Student: The target is a DUF6074 family protein from Phyllobacteriaceae, or possibly one domain of it.

Target sequence: MQSTVTAFPLSRQQKLVRGIADVLRCKRGDDATLFWRDAAKALMQNLIARGVDARSAQDEVRGLFYAVMGEMEADVQAQKGRAPF

Starting minibinder: MVDLKKLYKRLKKKGKSLSEEDLKEFEKEAGKYFLEVAKKRGLKGVSELELYVNTFKAMGALVFKYSESPEEAAERIKKMAEELIERIEKALKQ

How does the binder sit?

Tutor: Every structure and outcome here is a computed prediction, and none comes from an assay. The binder's helix 3 lies across a largely hydrophobic target surface that includes Trp36, Met44, Phe65 and Met69. Helices 2 and 4 flank it, forming salt bridges to the target's Arg37, Arg55 and Glu73.

Student: What about E27Y/K57R/Y66F? The binder's Glu27 pairs with target Arg37 and, like Lys57, touches target Thr33. Its Tyr66 rests on target Met44, Ile48, Ala54 and Gln58.

Tutor: The mutant comes out far behind in the prediction, with no reliable pose. Losing the salt bridge may matter, but the mutations can't be separated.

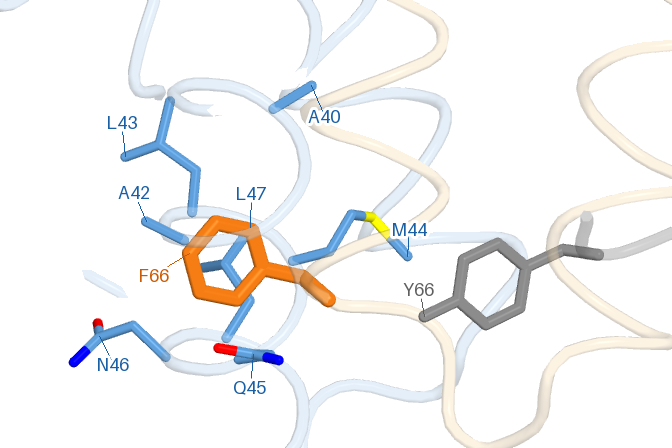
Y66F laid onto the earlier pose near target Leu43, Met44 and Leu47, with the old side chain gray, the new one orange and target residues blue. Each close-up shows one of several predicted models, with close polar atoms joined by dashes; only those that persist from model to model count as bonds in the text.

Student: And E27M/L62F? Besides changing Glu27, it replaces the binder's Leu62, which nestles against target Met44, Gln58 and Val61.

Tutor: It ranks lower, and its placement is uncertain. Methionine can't pair with arginine, and phenylalanine may be too bulky here.

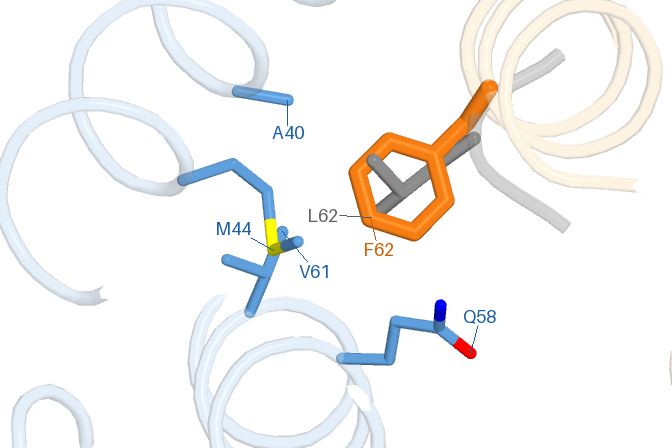
L62F beside target Ala40, Met44, Gln58 and Val61.

Student: In L51Y/T55I/L84V, all the original binder residues touch target Met69. Leu51 also meets target Met72, and Leu84 target Tyr66.

Tutor: This is predicted to be beneficial and becomes the working design. Tyr51 lies on target Met72 and Val76, Ile55 reaches target Leu24, Trp36 and Phe65, and Val84 meets target Phe65 and Met69. Replacing polar threonine with isoleucine plausibly suits that greasy patch, though the credit is shared.

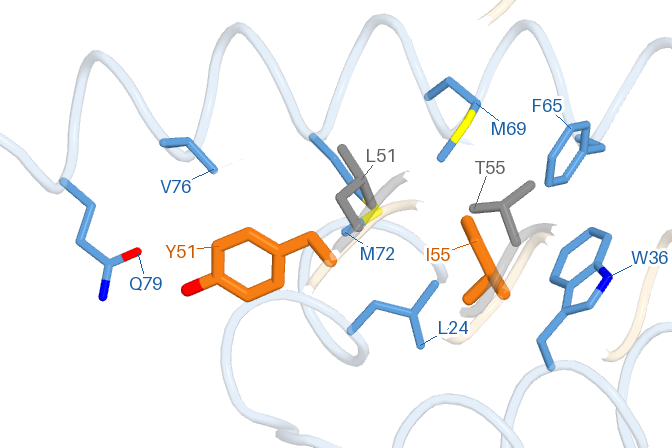
T55I and L51Y among target Leu24, Trp36, Phe65, Met72 and Val76.

Student: How about Y66N/E68D/R76Q? The binder's Tyr66 covers target Met44, and Glu68 pairs with target Arg55. Its Arg76 hydrogen-bonds to target Gln58, close to the like-charged Arg55 and Arg62.

Tutor: It is expected to hurt badly. Gln76 keeps the hydrogen bond, but Asn66 only grazes the target and Asp68 loses the salt bridge. Those losses probably outweigh any relief from repulsion.

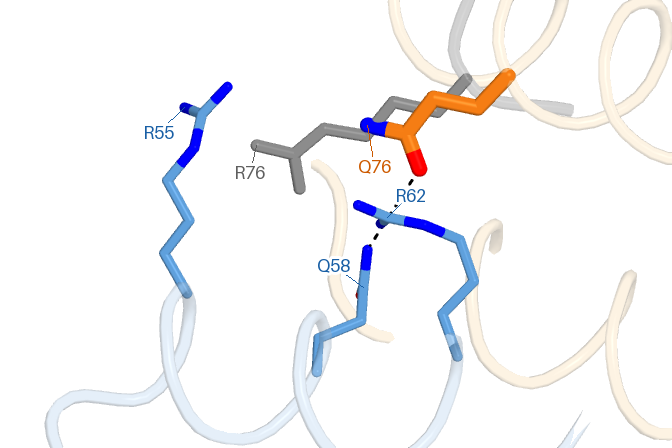
R76Q near target Arg55, Gln58 and Arg62.

Student: What does L62V/E83Y do? The binder's Leu62 now contacts target Ala40, Met44 and Gln58, and its Glu83 leans on target Tyr66.

Tutor: It comes out behind in the prediction. Tyr83 keeps that contact, while Val62 merely brushes target Ala40, so valine may be too short.

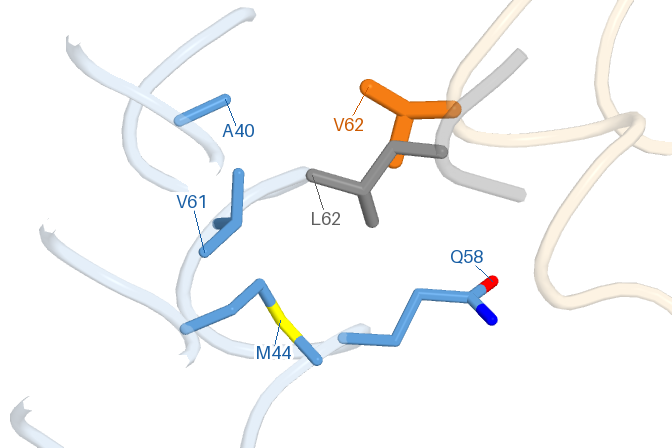
L62V with target Ala40, Met44, Gln58 and Val61.

Student: And Y66D alone, replacing the binder's ring against target Met44, Ile48 and Ala54?

Tutor: The prediction is strongly deleterious, with no dependable pose. A small, charged side chain is likely a poor cover for that nonpolar surface.

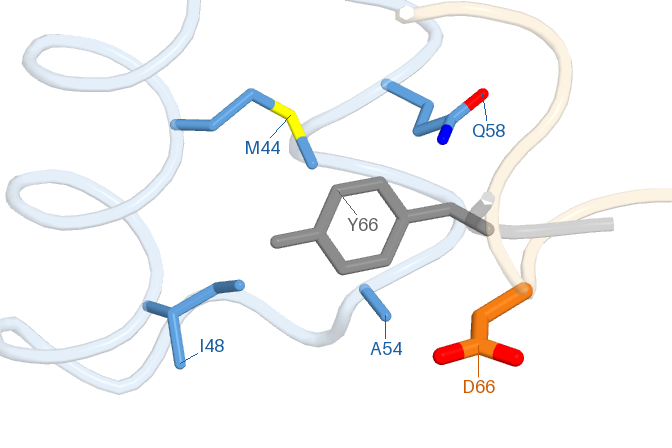
Y66D near target Met44, Ile48, Ala54 and Gln58.

Student: Take E20Q/Y52D/M59D. The binder's Glu20 pairs with target Lys41, and Tyr52 touches target Met69 and the Glu73 backbone. Its Met59 sits among target Trp36, Val61, Arg62 and Phe65.

Tutor: That ranks far lower, and no convincing complex emerges. Asp59 would probably bury a charge, and Asp52 could repel target Glu73.

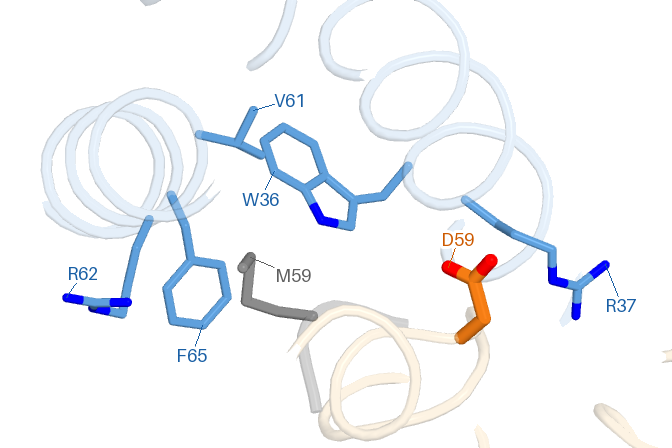
M59D laid onto the earlier pose, with target Trp36, Val61, Arg62 and Phe65.

Student: What of F56A/L62M/E72G? The binder's Phe56 skims target Phe65, Leu62 lies against target Met44, and Glu72 pairs with target Arg55.

Tutor: It falls far behind in the prediction, without a trustworthy pose. Glycine removes a salt bridge and may loosen helix 4, while losing Phe56 could weaken the binder's own packing. Met62 can't be judged separately.

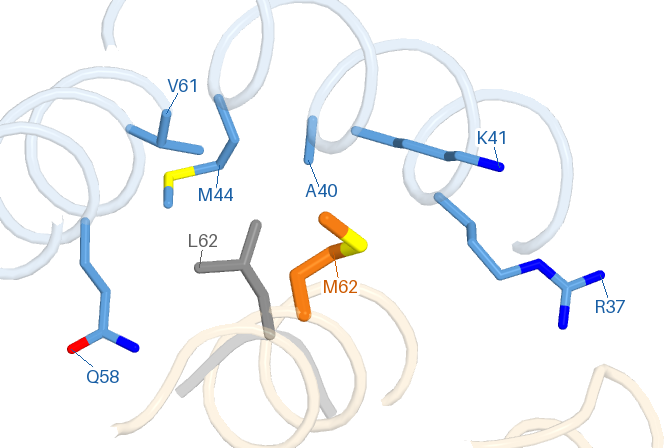
L62M near target Ala40, Lys41, Met44 and Val61.

Student: Y52K/I55Y changes the binder's Tyr52, beside target Met69 and Glu73, and Ile55, against target Leu24, Trp36 and Phe65. How does it fare?

Tutor: It is expected to hurt considerably. Lys52 gains a salt bridge to target Glu73, but Tyr55 loses target Leu24, and the binder's Met59 leaves target Trp36. The larger ring may disturb the central fit.

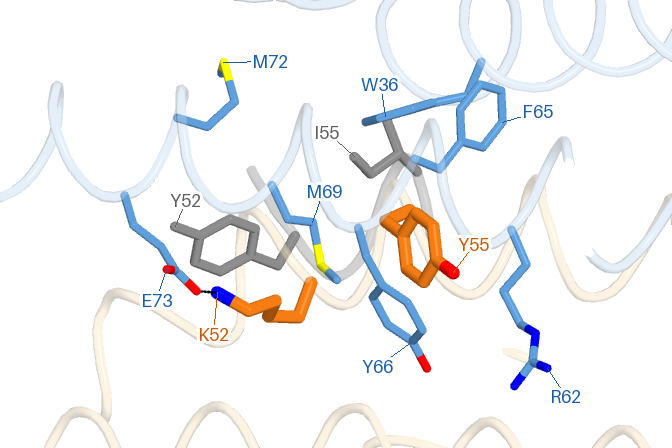
I55Y and Y52K near target Trp36, Phe65, Met69 and Glu73.

Student: And E25K/N54I/M80L? The binder's Glu25 has no lasting contact, and Asn54 touches target Gly29, with a backbone hydrogen bond to target Thr33. Its Met80 rests on target Arg62, Phe65 and Tyr66.

Tutor: This ranks much lower. Lys25 stays clear, Ile54 meets target Ala32, Thr33 and Trp36, and Leu80 makes only glancing contact. The binder's Ile55 also loses target Leu24, suggesting that the new packing costs a better fit nearby.

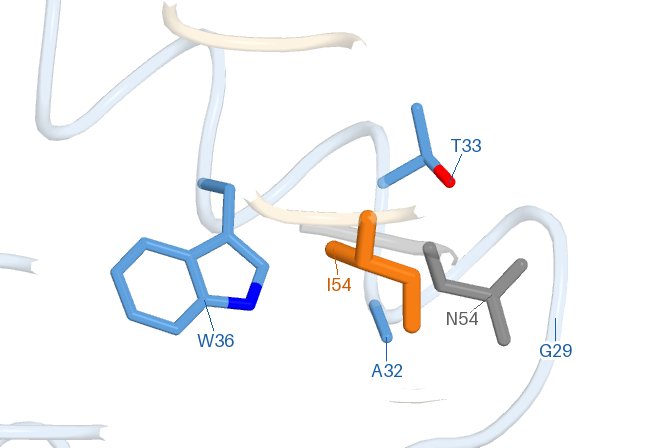
N54I with target Gly29, Ala32, Thr33 and Trp36.

Student: How about Y51L/A81P/R87E? The binder's Tyr51 covers target Met72 and Val76, Ala81 is off the interface, and Arg87 touches target Tyr66 and hydrogen-bonds to its backbone.

Tutor: It is predicted to be highly deleterious, leaving the pose unresolved. The starting design docks with Leu51, so likelier causes are proline disrupting helix 4 or the charge reversal.

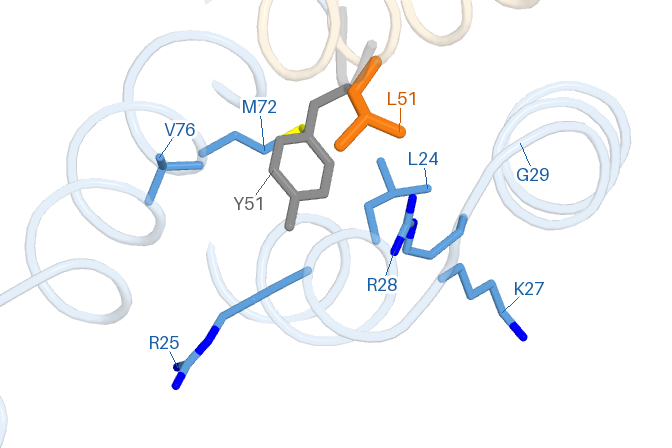
Y51L laid onto the earlier pose, with target Leu24, Arg28, Met72 and Val76.

Student: What about A58G alone? The binder's Ala58 presses against target Trp36 and Arg37.

Tutor: It comes out ahead in the prediction and is carried forward. Gly58 has only light contact, but the binder's Ala61 and Glu20 now engage target Arg37, and its Lys57 meets target Thr33. Glycine usually destabilizes helices, yet removing the methyl may let this one settle more comfortably.

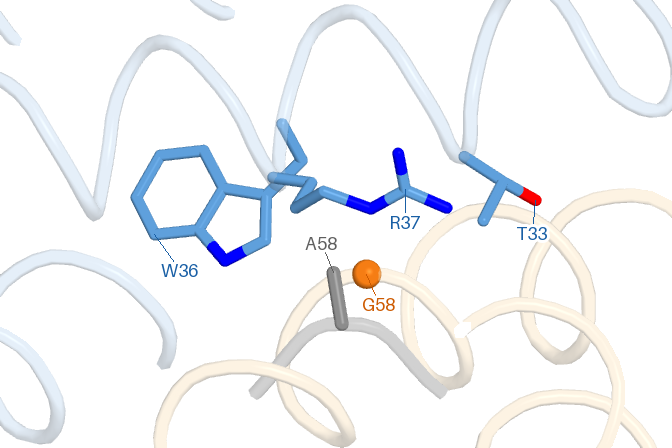
A58G facing target Thr33, Trp36 and Arg37.

Student: And K93L, where the binder's lysine makes no persistent target contact?

Tutor: It ranks lower. Leu93 stays clear too, and the contacts don't explain the drop.

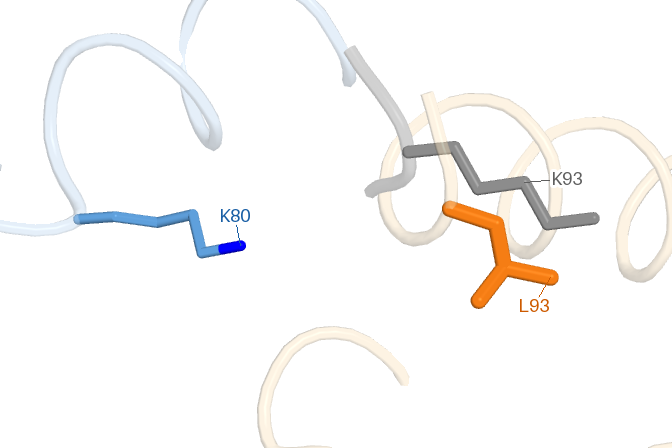
K93L with target Lys80.

Student: Consider F56Y/R76E/K93M. The binder's Phe56 touches target Phe65, Arg76 hydrogen-bonds to target Gln58 near Arg55, and Lys93 is free.

Tutor: The mutant lands far behind in the prediction. Glu76 pairs with target Arg62 but gives up the hydrogen bond, Tyr56 hardly reaches target Phe65, and Met93 remains free. The binder's Leu62 also loses target Gln58 and Val61, which may outweigh the new charge pair.

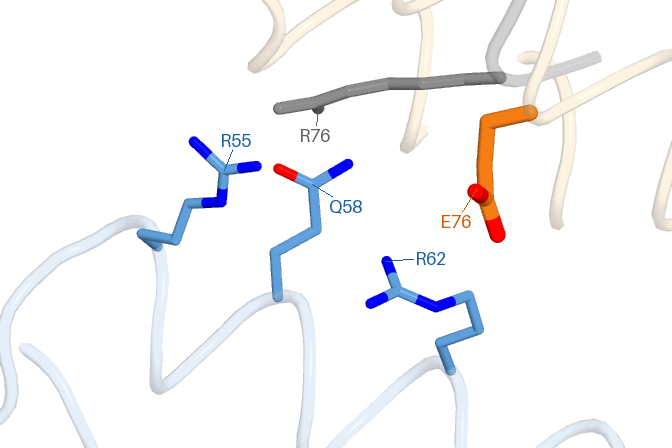
R76E near target Arg55, Gln58 and Arg62.

Student: What does M59V/Q94W do? The binder's Met59 contacts target Trp36, Arg62 and Phe65, while Gln94 grazes target Lys80.

Tutor: It is expected to hurt greatly, and no pose is well supported. Valine, like aspartate earlier, probably lacks methionine's reach, though neither appears alone.

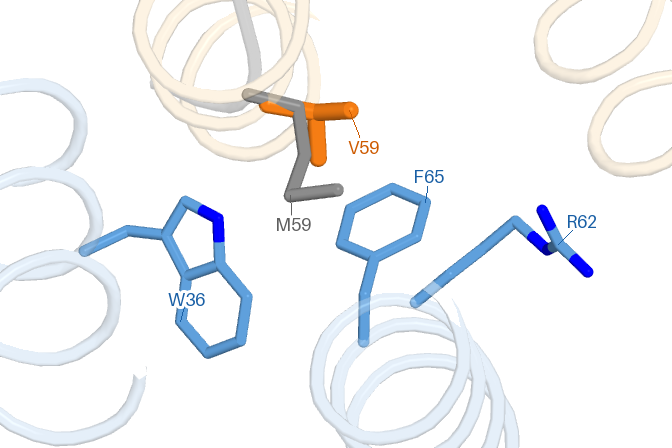
M59V with target Trp36, Arg62 and Phe65.

Student: And K65E/R87A/L92Y? The binder's Lys65 has no stable contact, and Arg87 brushes target Tyr66, Gly70 and Glu73. Its Leu92 touches target Val76, with a backbone hydrogen bond to target Lys80.

Tutor: This ranks higher and becomes the working design. Glu65 lightly meets target Lys41, Ala87 is out of contact, and Tyr92 skims the target around Val76. An acid near that lysine may help, but such faint contacts settle little.

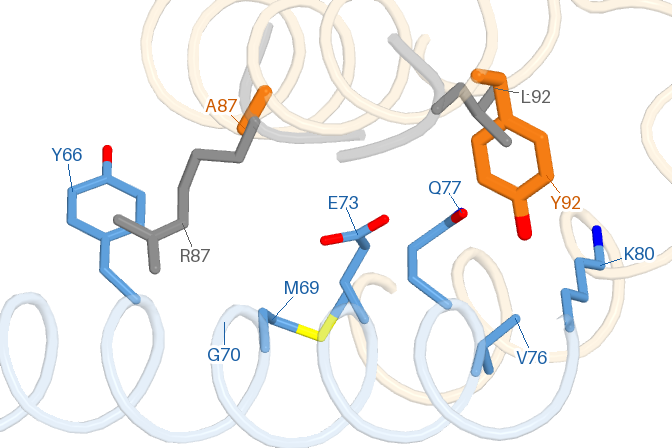
L92Y and R87A near target Tyr66, Glu73, Val76 and Lys80.

Student: How about L23A/K57R? The binder's Leu23 leans on target Arg37, and Lys57 lightly touches target Asp30 and Thr33.

Tutor: It is predicted to be deleterious. Arg57 pairs with target Asp30 and contacts Thr33, but Ala23 loses the target. Giving up leucine's support for the arginine may be the greater cost.

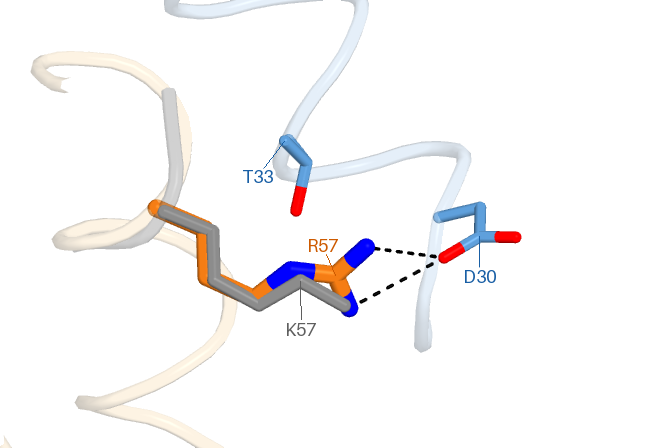
K57R beside target Asp30 and Thr33.

Student: What about L49D/Y92Q? The binder's Leu49 sits in a loop without steady target contact, and Tyr92 grazes target Glu73, Val76, Gln77 and Lys80.

Tutor: It is expected to help, and both mutations are kept. Neither new residue holds a contact, but the binder's Tyr51 gains target Met69 and a hydrogen bond to Glu73, while its Tyr52 loses both residues. Any benefit seems indirect.

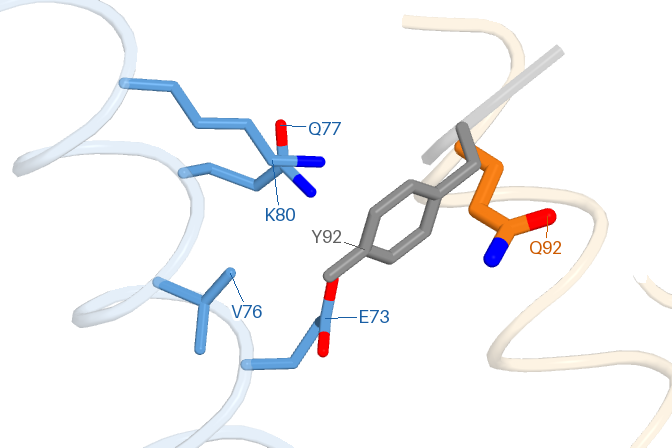
Y92Q near target Glu73, Val76, Gln77 and Lys80.

Student: And I55Y/E68T? The binder's Ile55 contacts target Leu24, Trp36, Phe65 and Met69, while Glu68 now has no steady partner.

Tutor: It ranks far lower. Thr68 stays clear, and Tyr55 again loses target Leu24. Both mutants with Tyr55 point to a poor fit for the ring, though each carries another mutation.

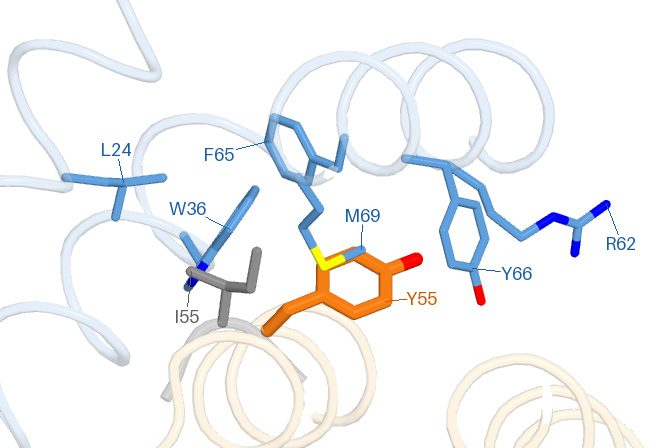
I55Y among target Leu24, Trp36, Phe65 and Met69.

Student: Which design is best overall?

Tutor: The one carrying L49D/L51Y/T55I/A58G/K65E/L84V/R87A/L92Q. It comes out far ahead of the start in the prediction, with a confidently modelled interface.

Final sequence: MVDLKKLYKRLKKKGKSLSEEDLKEFEKEAGKYFLEVAKKRGLKGVSEDEYYVNIFKGMGALVFEYSESPEEAAERIKKMAEEVIEAIEKAQKQ

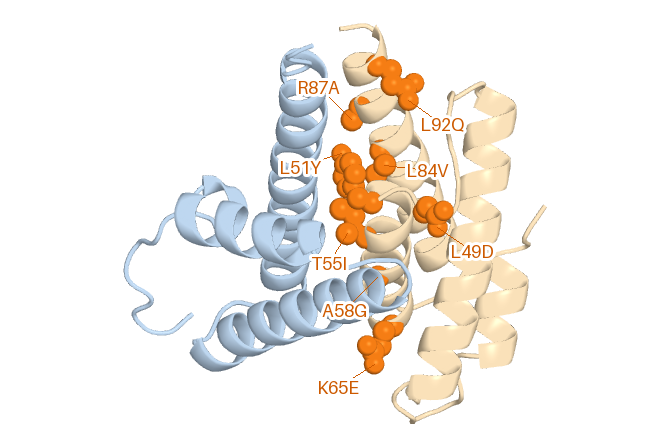
The final complex, with the target pale blue, the binder pale orange and side chains that differ from the start as orange spheres.

Student: So what does this target want from a binder?

Tutor: The predictions favor a closely fitted hydrophobic face on helix 3. The binder's Ile55 and Met59 cover target Trp36 and Phe65, with Ile55 also reaching target Leu24. Its Leu62 and Tyr66 cover target Met44, and glycine beats alanine at binder position 58. Tyr51 offers both a ring for target Met69, Met72 and Val76 and a hydrogen bond to Glu73. From helix 4, Met80 and Val84 add nonpolar contact with target Phe65.

Around the rim, the favored design pairs binder Glu20 and Glu27 with target Arg37, Glu65 with target Lys41, Glu72 with target Arg55, and Lys57 with target Asp30.

The predictions argue against aspartate at binder position 66 and, less certainly because other mutations come along, against tyrosine at 55, shorter side chains at 59, replacing Leu62, and proline in helix 4. Above all, they disfavor trading established packing for a new salt bridge.